User: How can a small helical binder cover a surface where aromatic and other oily side chains lie among charged and hydrogen-bonding groups? Covering the first kind releases water, but burying the second is costly unless they find partners. The target is a nuclear transport factor 2 family protein from Bacillota, and the binder is a 64-residue minibinder.

Target sequence: MTAIEKYVEAMENKDYAGLANLFSPDGIINDYCTNSAAQNEYHIYGREAINMFFRNKFGFRKYSILDGEVVNSTQAEFIANFGGYNIMAIATVREVTEDGLIKRLTVRPK

Starting binder: NPFDKLSKEEREELKKILSDLMFALLKFSQVLEENKGSEEIDKMIEKSLEGMKISFEIIELLRQ

Advisor: The binder meets that surface with two helices. All structures and outcomes here come from computation, and none reflects a measured affinity. Each round is compared with the baseline, the best design so far, and edits always refer to binder residues.

User: In helix 2, F56 lies against target M52, R55, N56 and F60. State whether F56->Y is predicted to be favourable or unfavourable for binding.

Advisor: Unfavourable in the prediction. Tyrosine keeps target M52 and R55 but loses N56 and F60, and binder I59 and R63 also leave target F60. The added hydroxyl probably fits poorly in this largely nonpolar cluster.

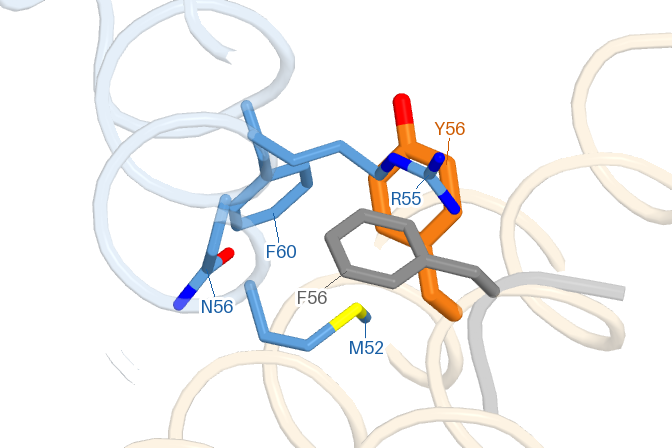
F56->Y, with the old side chain in gray, the new one in orange, and target M52, R55, N56 and F60 in blue. Each close-up shows one of several predicted models, with close polar atoms joined by dashes; the text counts only contacts that most of the models share.

User: Q30, in helix 1, touches target H43 and hydrogen-bonds to its backbone. Tell me whether Q30->K affects binding.

Advisor: It seems to: predicted binding weakens sharply, and no reliable bound arrangement emerges. Glutamine can both donate and accept hydrogen bonds, whereas lysine only donates and brings a charge, which may not suit this target strand.

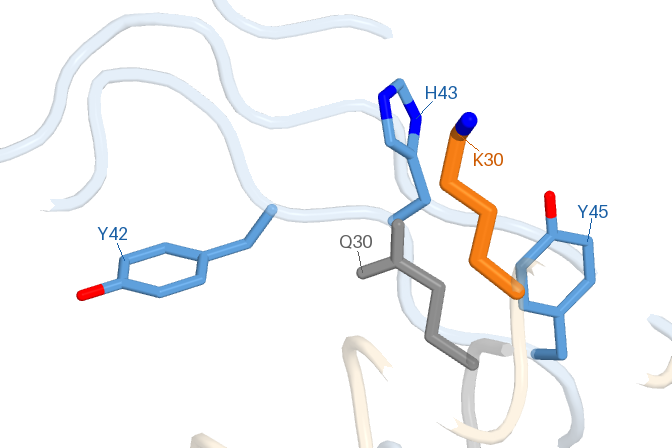
Q30->K beside target Y42, H43 and Y45.

User: S29, in helix 1, has no steady partner on the target. Predict the direction in which S29->H shifts affinity.

Advisor: Upward; predicted affinity rises greatly. Histidine reaches target Y45, probably supplying a ring surface where serine is too short to help. S29->H enters the baseline.

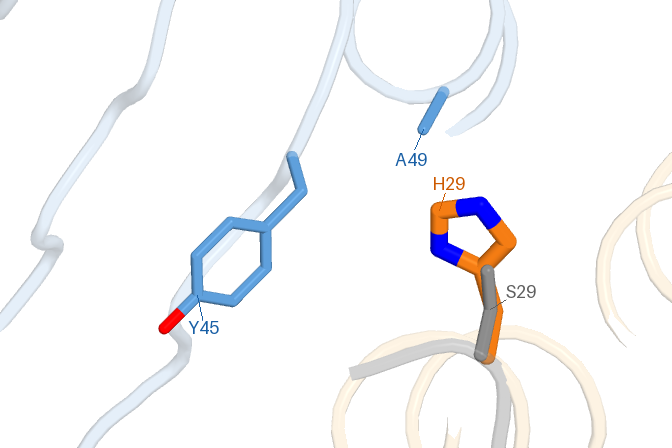
S29->H beside target Y45 and A49.

User: E34 touches and hydrogen-bonds to target Y45, while R63, at the end of helix 2, rests on target F60. If we make E34->R/R63->L, do we lose affinity?

Advisor: No, predicted affinity is about the same, so the baseline stays. R34 still touches target Y45 without the hydrogen bond, L63 has no steady contact, and binder M22 gains target F60. Neither original interaction looks essential, though the edits could offset each other.

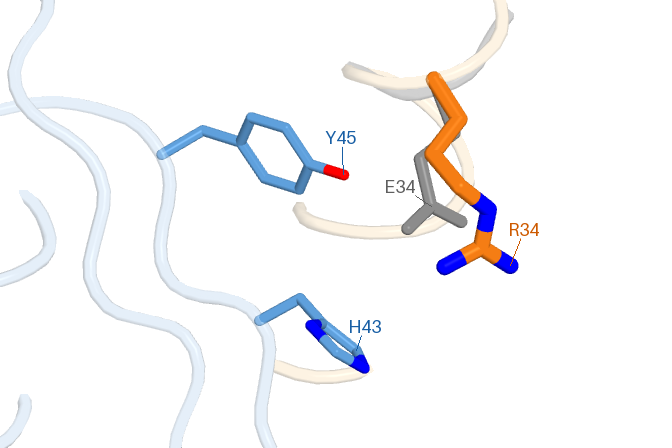
E34->R beside target H43 and Y45.

User: K16, in helix 1, makes no lasting target contact. Is K16->E expected to be favourable or unfavourable?

Advisor: Neither; it looks neutral and is not carried forward. Glutamate only grazes target R61, perhaps too loosely for their opposite charges to matter.

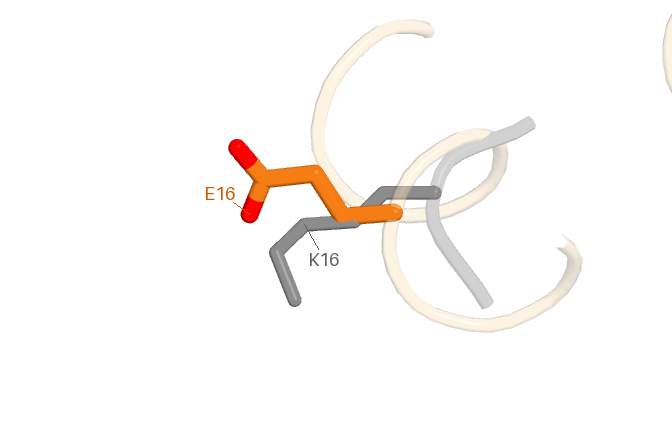
K16->E, with no target residue near enough to draw.

User: L26, in helix 1, nestles against target Y42, I44 and F53. Does L26->K affect binding?

Advisor: It appears to: modelled binding is far weaker, and the binder cannot be placed with confidence. The likely cost is burying a charge among hydrophobic side chains.

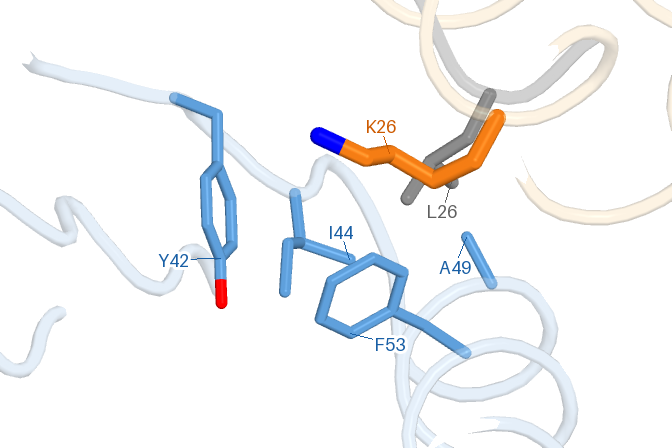
L26->K beside target Y42, I44, A49 and F53.

User: S19, in helix 1, hydrogen-bonds to target N56 and R61, and also has a backbone hydrogen bond with that asparagine. Which way does S19->K shift predicted affinity?

Advisor: Steeply downward. Lysine touches target F60 and makes a backbone hydrogen bond with target R61, but the bonds to target N56 disappear. A small hydroxyl seems to fit this polar spot in a way a long cation cannot.

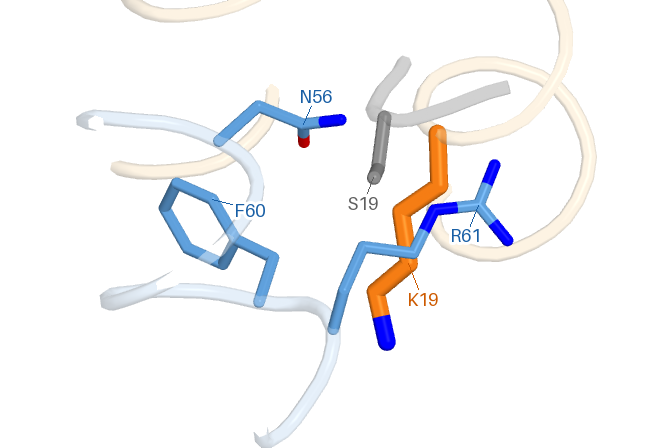
S19->K beside target N56, F60 and R61.

User: In helix 1, M22 touches target N56, and L26 meets target Y42, I44 and F53. If we make M22->V/L26->V, do we lose affinity?

Advisor: No, we are predicted to gain it, and both edits join the baseline. V22 retains target N56, while V26 retains target Y42 and F53 but gives up I44. Smaller hydrophobic groups may let the helix settle better, but the contacts do not explain the gain, and neither edit can be credited alone.

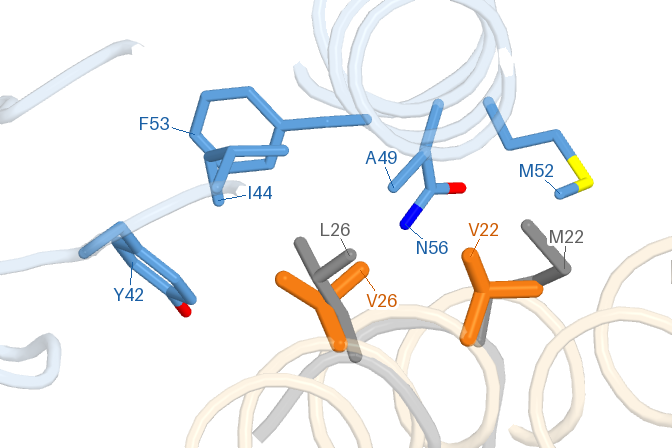
M22->V/L26->V beside target Y42, I44, F53 and N56.

User: K53, in helix 2, touches target E48 and M52 and forms a salt bridge with the glutamate. Is K53->A favourable or unfavourable?

Advisor: Unfavourable for predicted binding. Alanine merely brushes target M52. Losing both the charge pair and lysine's long hydrocarbon stem probably accounts for it.

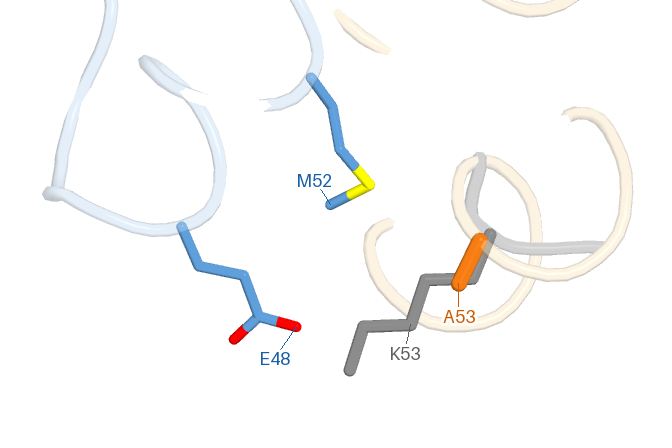
K53->A beside target E48 and M52.

User: F56 contacts target M52, R55, N56 and F60, and I59, a turn along helix 2, also meets target F60. Tell me whether F56->D/I59->F affects binding.

Advisor: It seems to: computed binding weakens greatly. D56 gains a salt bridge with target R55 but loses target N56 and F60, while F59 still touches the latter. The charge pair may be a poor substitute for the ring at binder position 56, though this round cannot separate the edits.

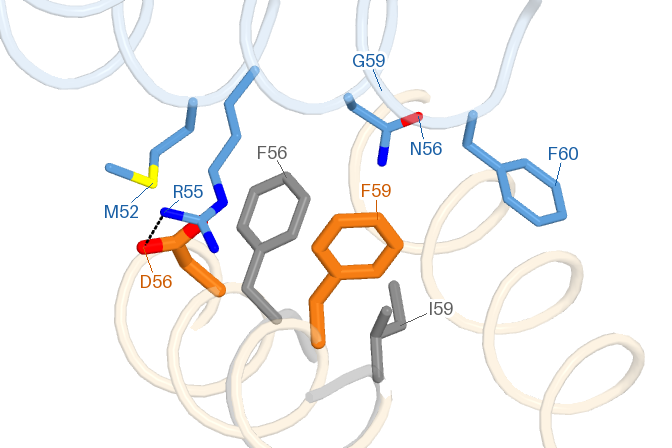
F56->D/I59->F beside target M52, R55, N56, G59 and F60.

User: E33, late in helix 1, leans on target Y45. Predict how E33->D shifts affinity.

Advisor: Downward; a large drop is expected. Aspartate keeps the charge and still touches target Y45, so the contacts leave this unexplained. Glutamate's extra reach may matter.

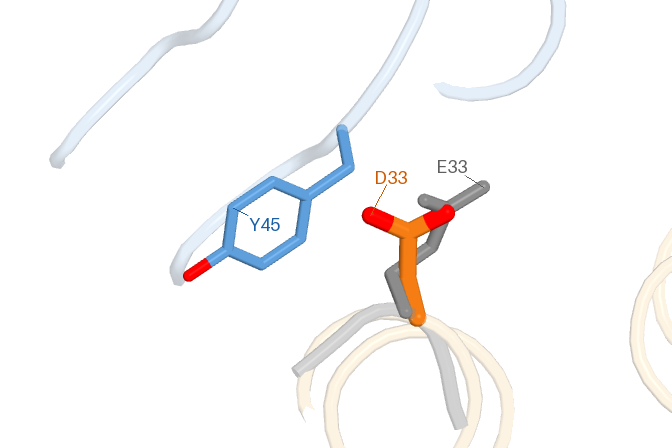
E33->D beside target Y45.

User: D20, in helix 1, forms a salt bridge with target R61. Do we lose affinity with D20->K?

Advisor: Yes, predicted affinity falls. Lysine makes only glancing contact with the arginine, and trading an attractive pair for like charges is the probable cause.

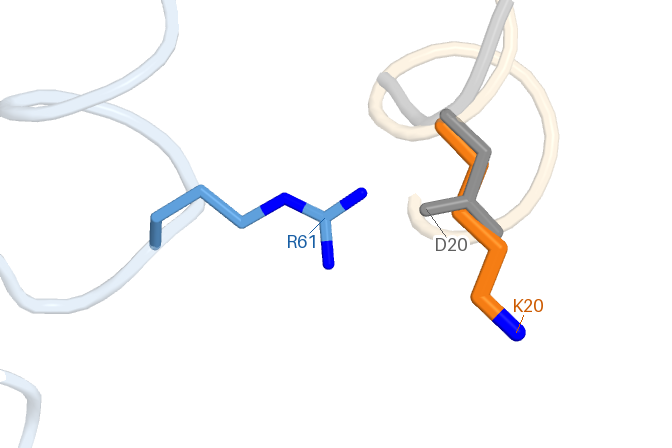
D20->K beside target R61.

User: E34 touches and hydrogen-bonds to target Y45, and F56 sits among target M52, R55, N56 and F60. State whether E34->Y/F56->S is favourable or unfavourable.

Advisor: Strongly unfavourable, by prediction. Y34 finds no steady partner. S56 touches target R55 and hydrogen-bonds to target N56 but leaves target M52 and F60, and binder S19 loses its backbone hydrogen bond. Removing phenylalanine plausibly contributes, as in earlier rounds, but both edits may share the blame.

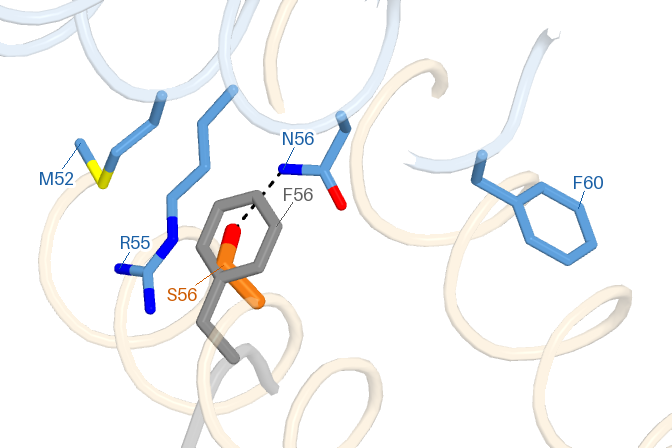
F56->S beside target M52, R55, N56 and F60.

User: H29 rests against target Y45. Does H29->Y change how the binder binds?

Advisor: Apparently so: predicted binding is much weaker. Tyrosine touches target Y45 and A49 and hydrogen-bonds to the backbone of the former. However, binder F23 loses target N56 and K57, and binder V26 loses target Y42. The larger ring may gain local contacts by displacing the rest of helix 1.

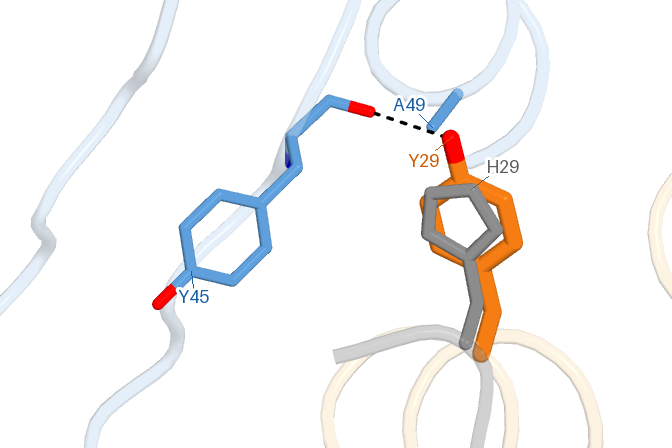
H29->Y beside target Y45 and A49.

User: E33 lies against target Y45. In which direction does E33->G move affinity?

Advisor: Far downward, in the prediction. Glycine has no steady contact, binder H29 also loses target Y45, and binder V26 and K27 each lose an interaction. Together with the aspartate result, this suggests that side-chain length matters here. Glycine may also loosen the helix.

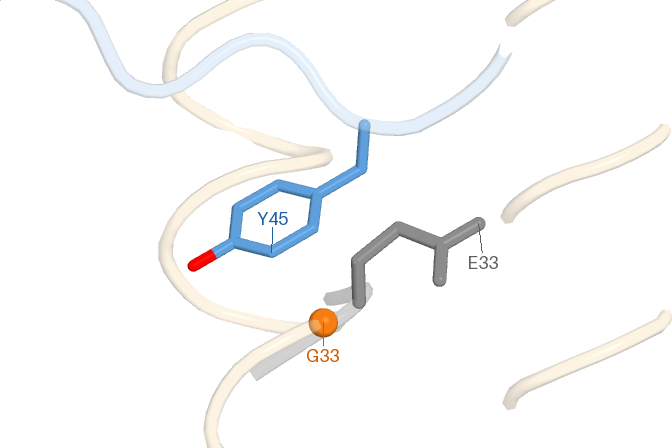
E33->G beside target Y45.

User: K27, in helix 1, hydrogen-bonds to the backbone of target E41 and touches target Y42. If we make K27->I, do we lose affinity?

Advisor: Yes, it is expected to fall. Isoleucine touches target Q39 and Y42 but cannot make the hydrogen bond, and binder F23 loses target F53, N56 and K57. Lysine may help hold this stretch in position.

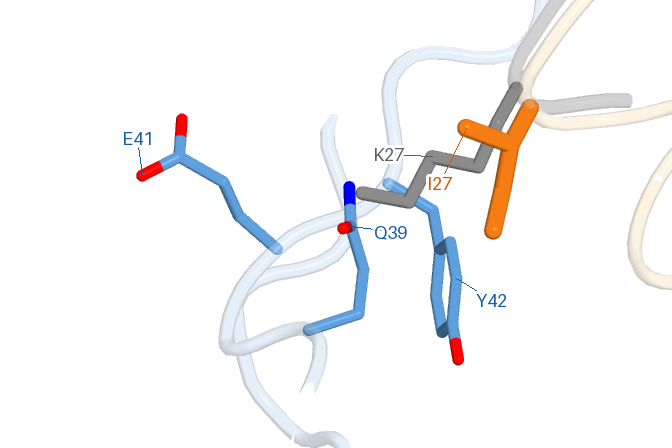
K27->I beside target Q39, E41 and Y42.

User: I59, in helix 2, touches target F60. Is I59->M favourable or unfavourable?

Advisor: Favourable for predicted binding, so it joins the baseline. Methionine keeps that contact, and binder R63 gains a hydrogen bond to the backbone of target G59. A flexible, unbranched side chain may let the helix end fit more closely.

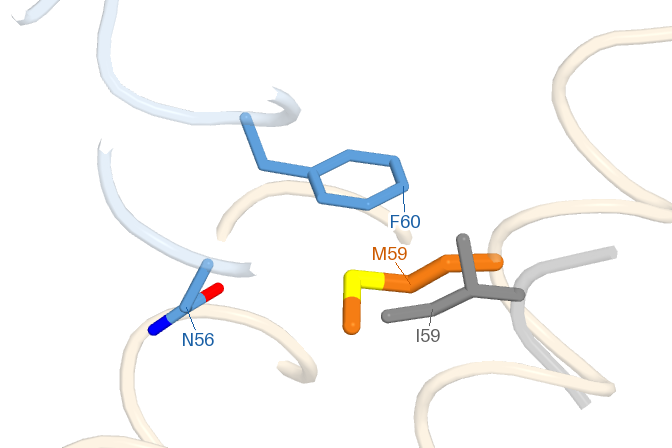
I59->M beside target N56 and F60.

User: K27 engages target Y42 and the backbone of target E41, while E34 touches and hydrogen-bonds to target Y45. Tell me whether K27->E/E34->W affects binding.

Advisor: It seems to: modelled binding weakens. W34 keeps both interactions with target Y45 and adds target H43. E27 still touches target Y42 but loses the backbone bond. That loss would fit the isoleucine result, although neither edit is isolated.

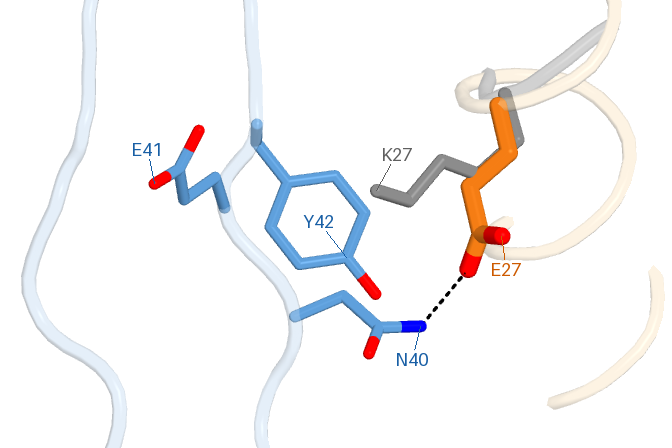
K27->E beside target N40, E41 and Y42.

User: F23, in helix 1, is surrounded by target Y42, F53, N56, K57 and R61, and H29 meets target Y45. Predict which way F23->R/H29->M shifts affinity.

Advisor: Downward; predicted affinity drops. R23 hydrogen-bonds to target Y42 but gives up most of the ring's contacts and brings a positive charge close to target R61. M29 only skims target Y45 and A49. Either change could be responsible.

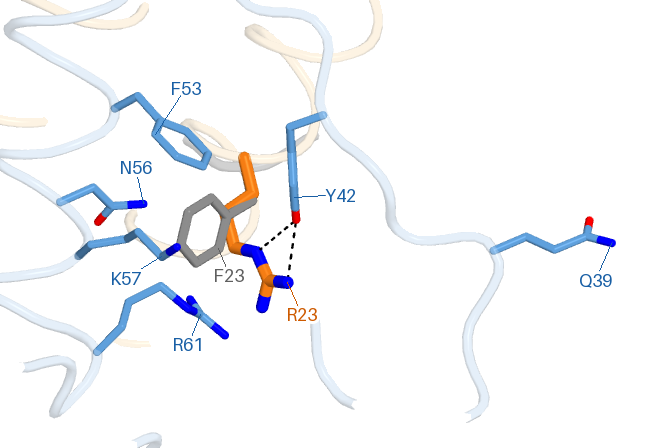
F23->R beside target Y42, F53, N56, K57 and R61.

User: Which design ranks best overall?

Advisor: The one carrying M22->V/L26->V/S29->H/I59->M. It is predicted to bind far better than the start, and its interface is modelled with confidence.

Final binder: NPFDKLSKEEREELKKILSDLVFALVKFHQVLEENKGSEEIDKMIEKSLEGMKISFEIMELLRQ

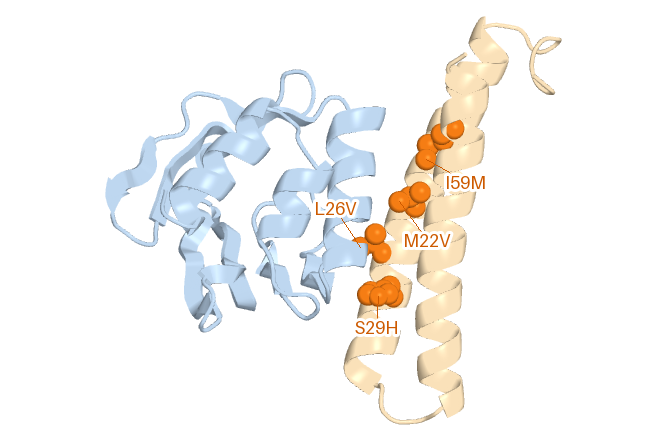
The final complex, with the target pale blue, the binder pale orange and the side chains that differ from the start as orange spheres.

User: What does this target want from a binder?

Advisor: The predictions favour a hydrophobic centre bordered by well-placed polar groups. Binder F23 and V26 cover target Y42 and F53, with compact valines at binder positions 22 and 26 favoured as a pair. Binder F56 spans target M52 and F60, and a flexible methionine at binder position 59 adds to the cover of that phenylalanine. Target Y45 is best served by binder H29 and a full-length E33.

Around these, the predictions favour a small hydroxyl at binder S19 for target N56 and R61, an amide at binder Q30 for the backbone of target H43, and a long donor at binder K27 for the backbone of target E41. Binder D20 and K53 supply opposite charges to target R61 and E48, respectively. Binder positions 16, 34 and 63 appear more tolerant, at least of the substitutions in the neutral rounds.

The predictions disfavour lysine at binder positions 19, 20, 26 and 30, tyrosine at 29 or 56, and shorter side chains at 33 or 53. They also caution against judging an edit by one new hydrogen bond or salt bridge when neighbouring contacts are lost along with it.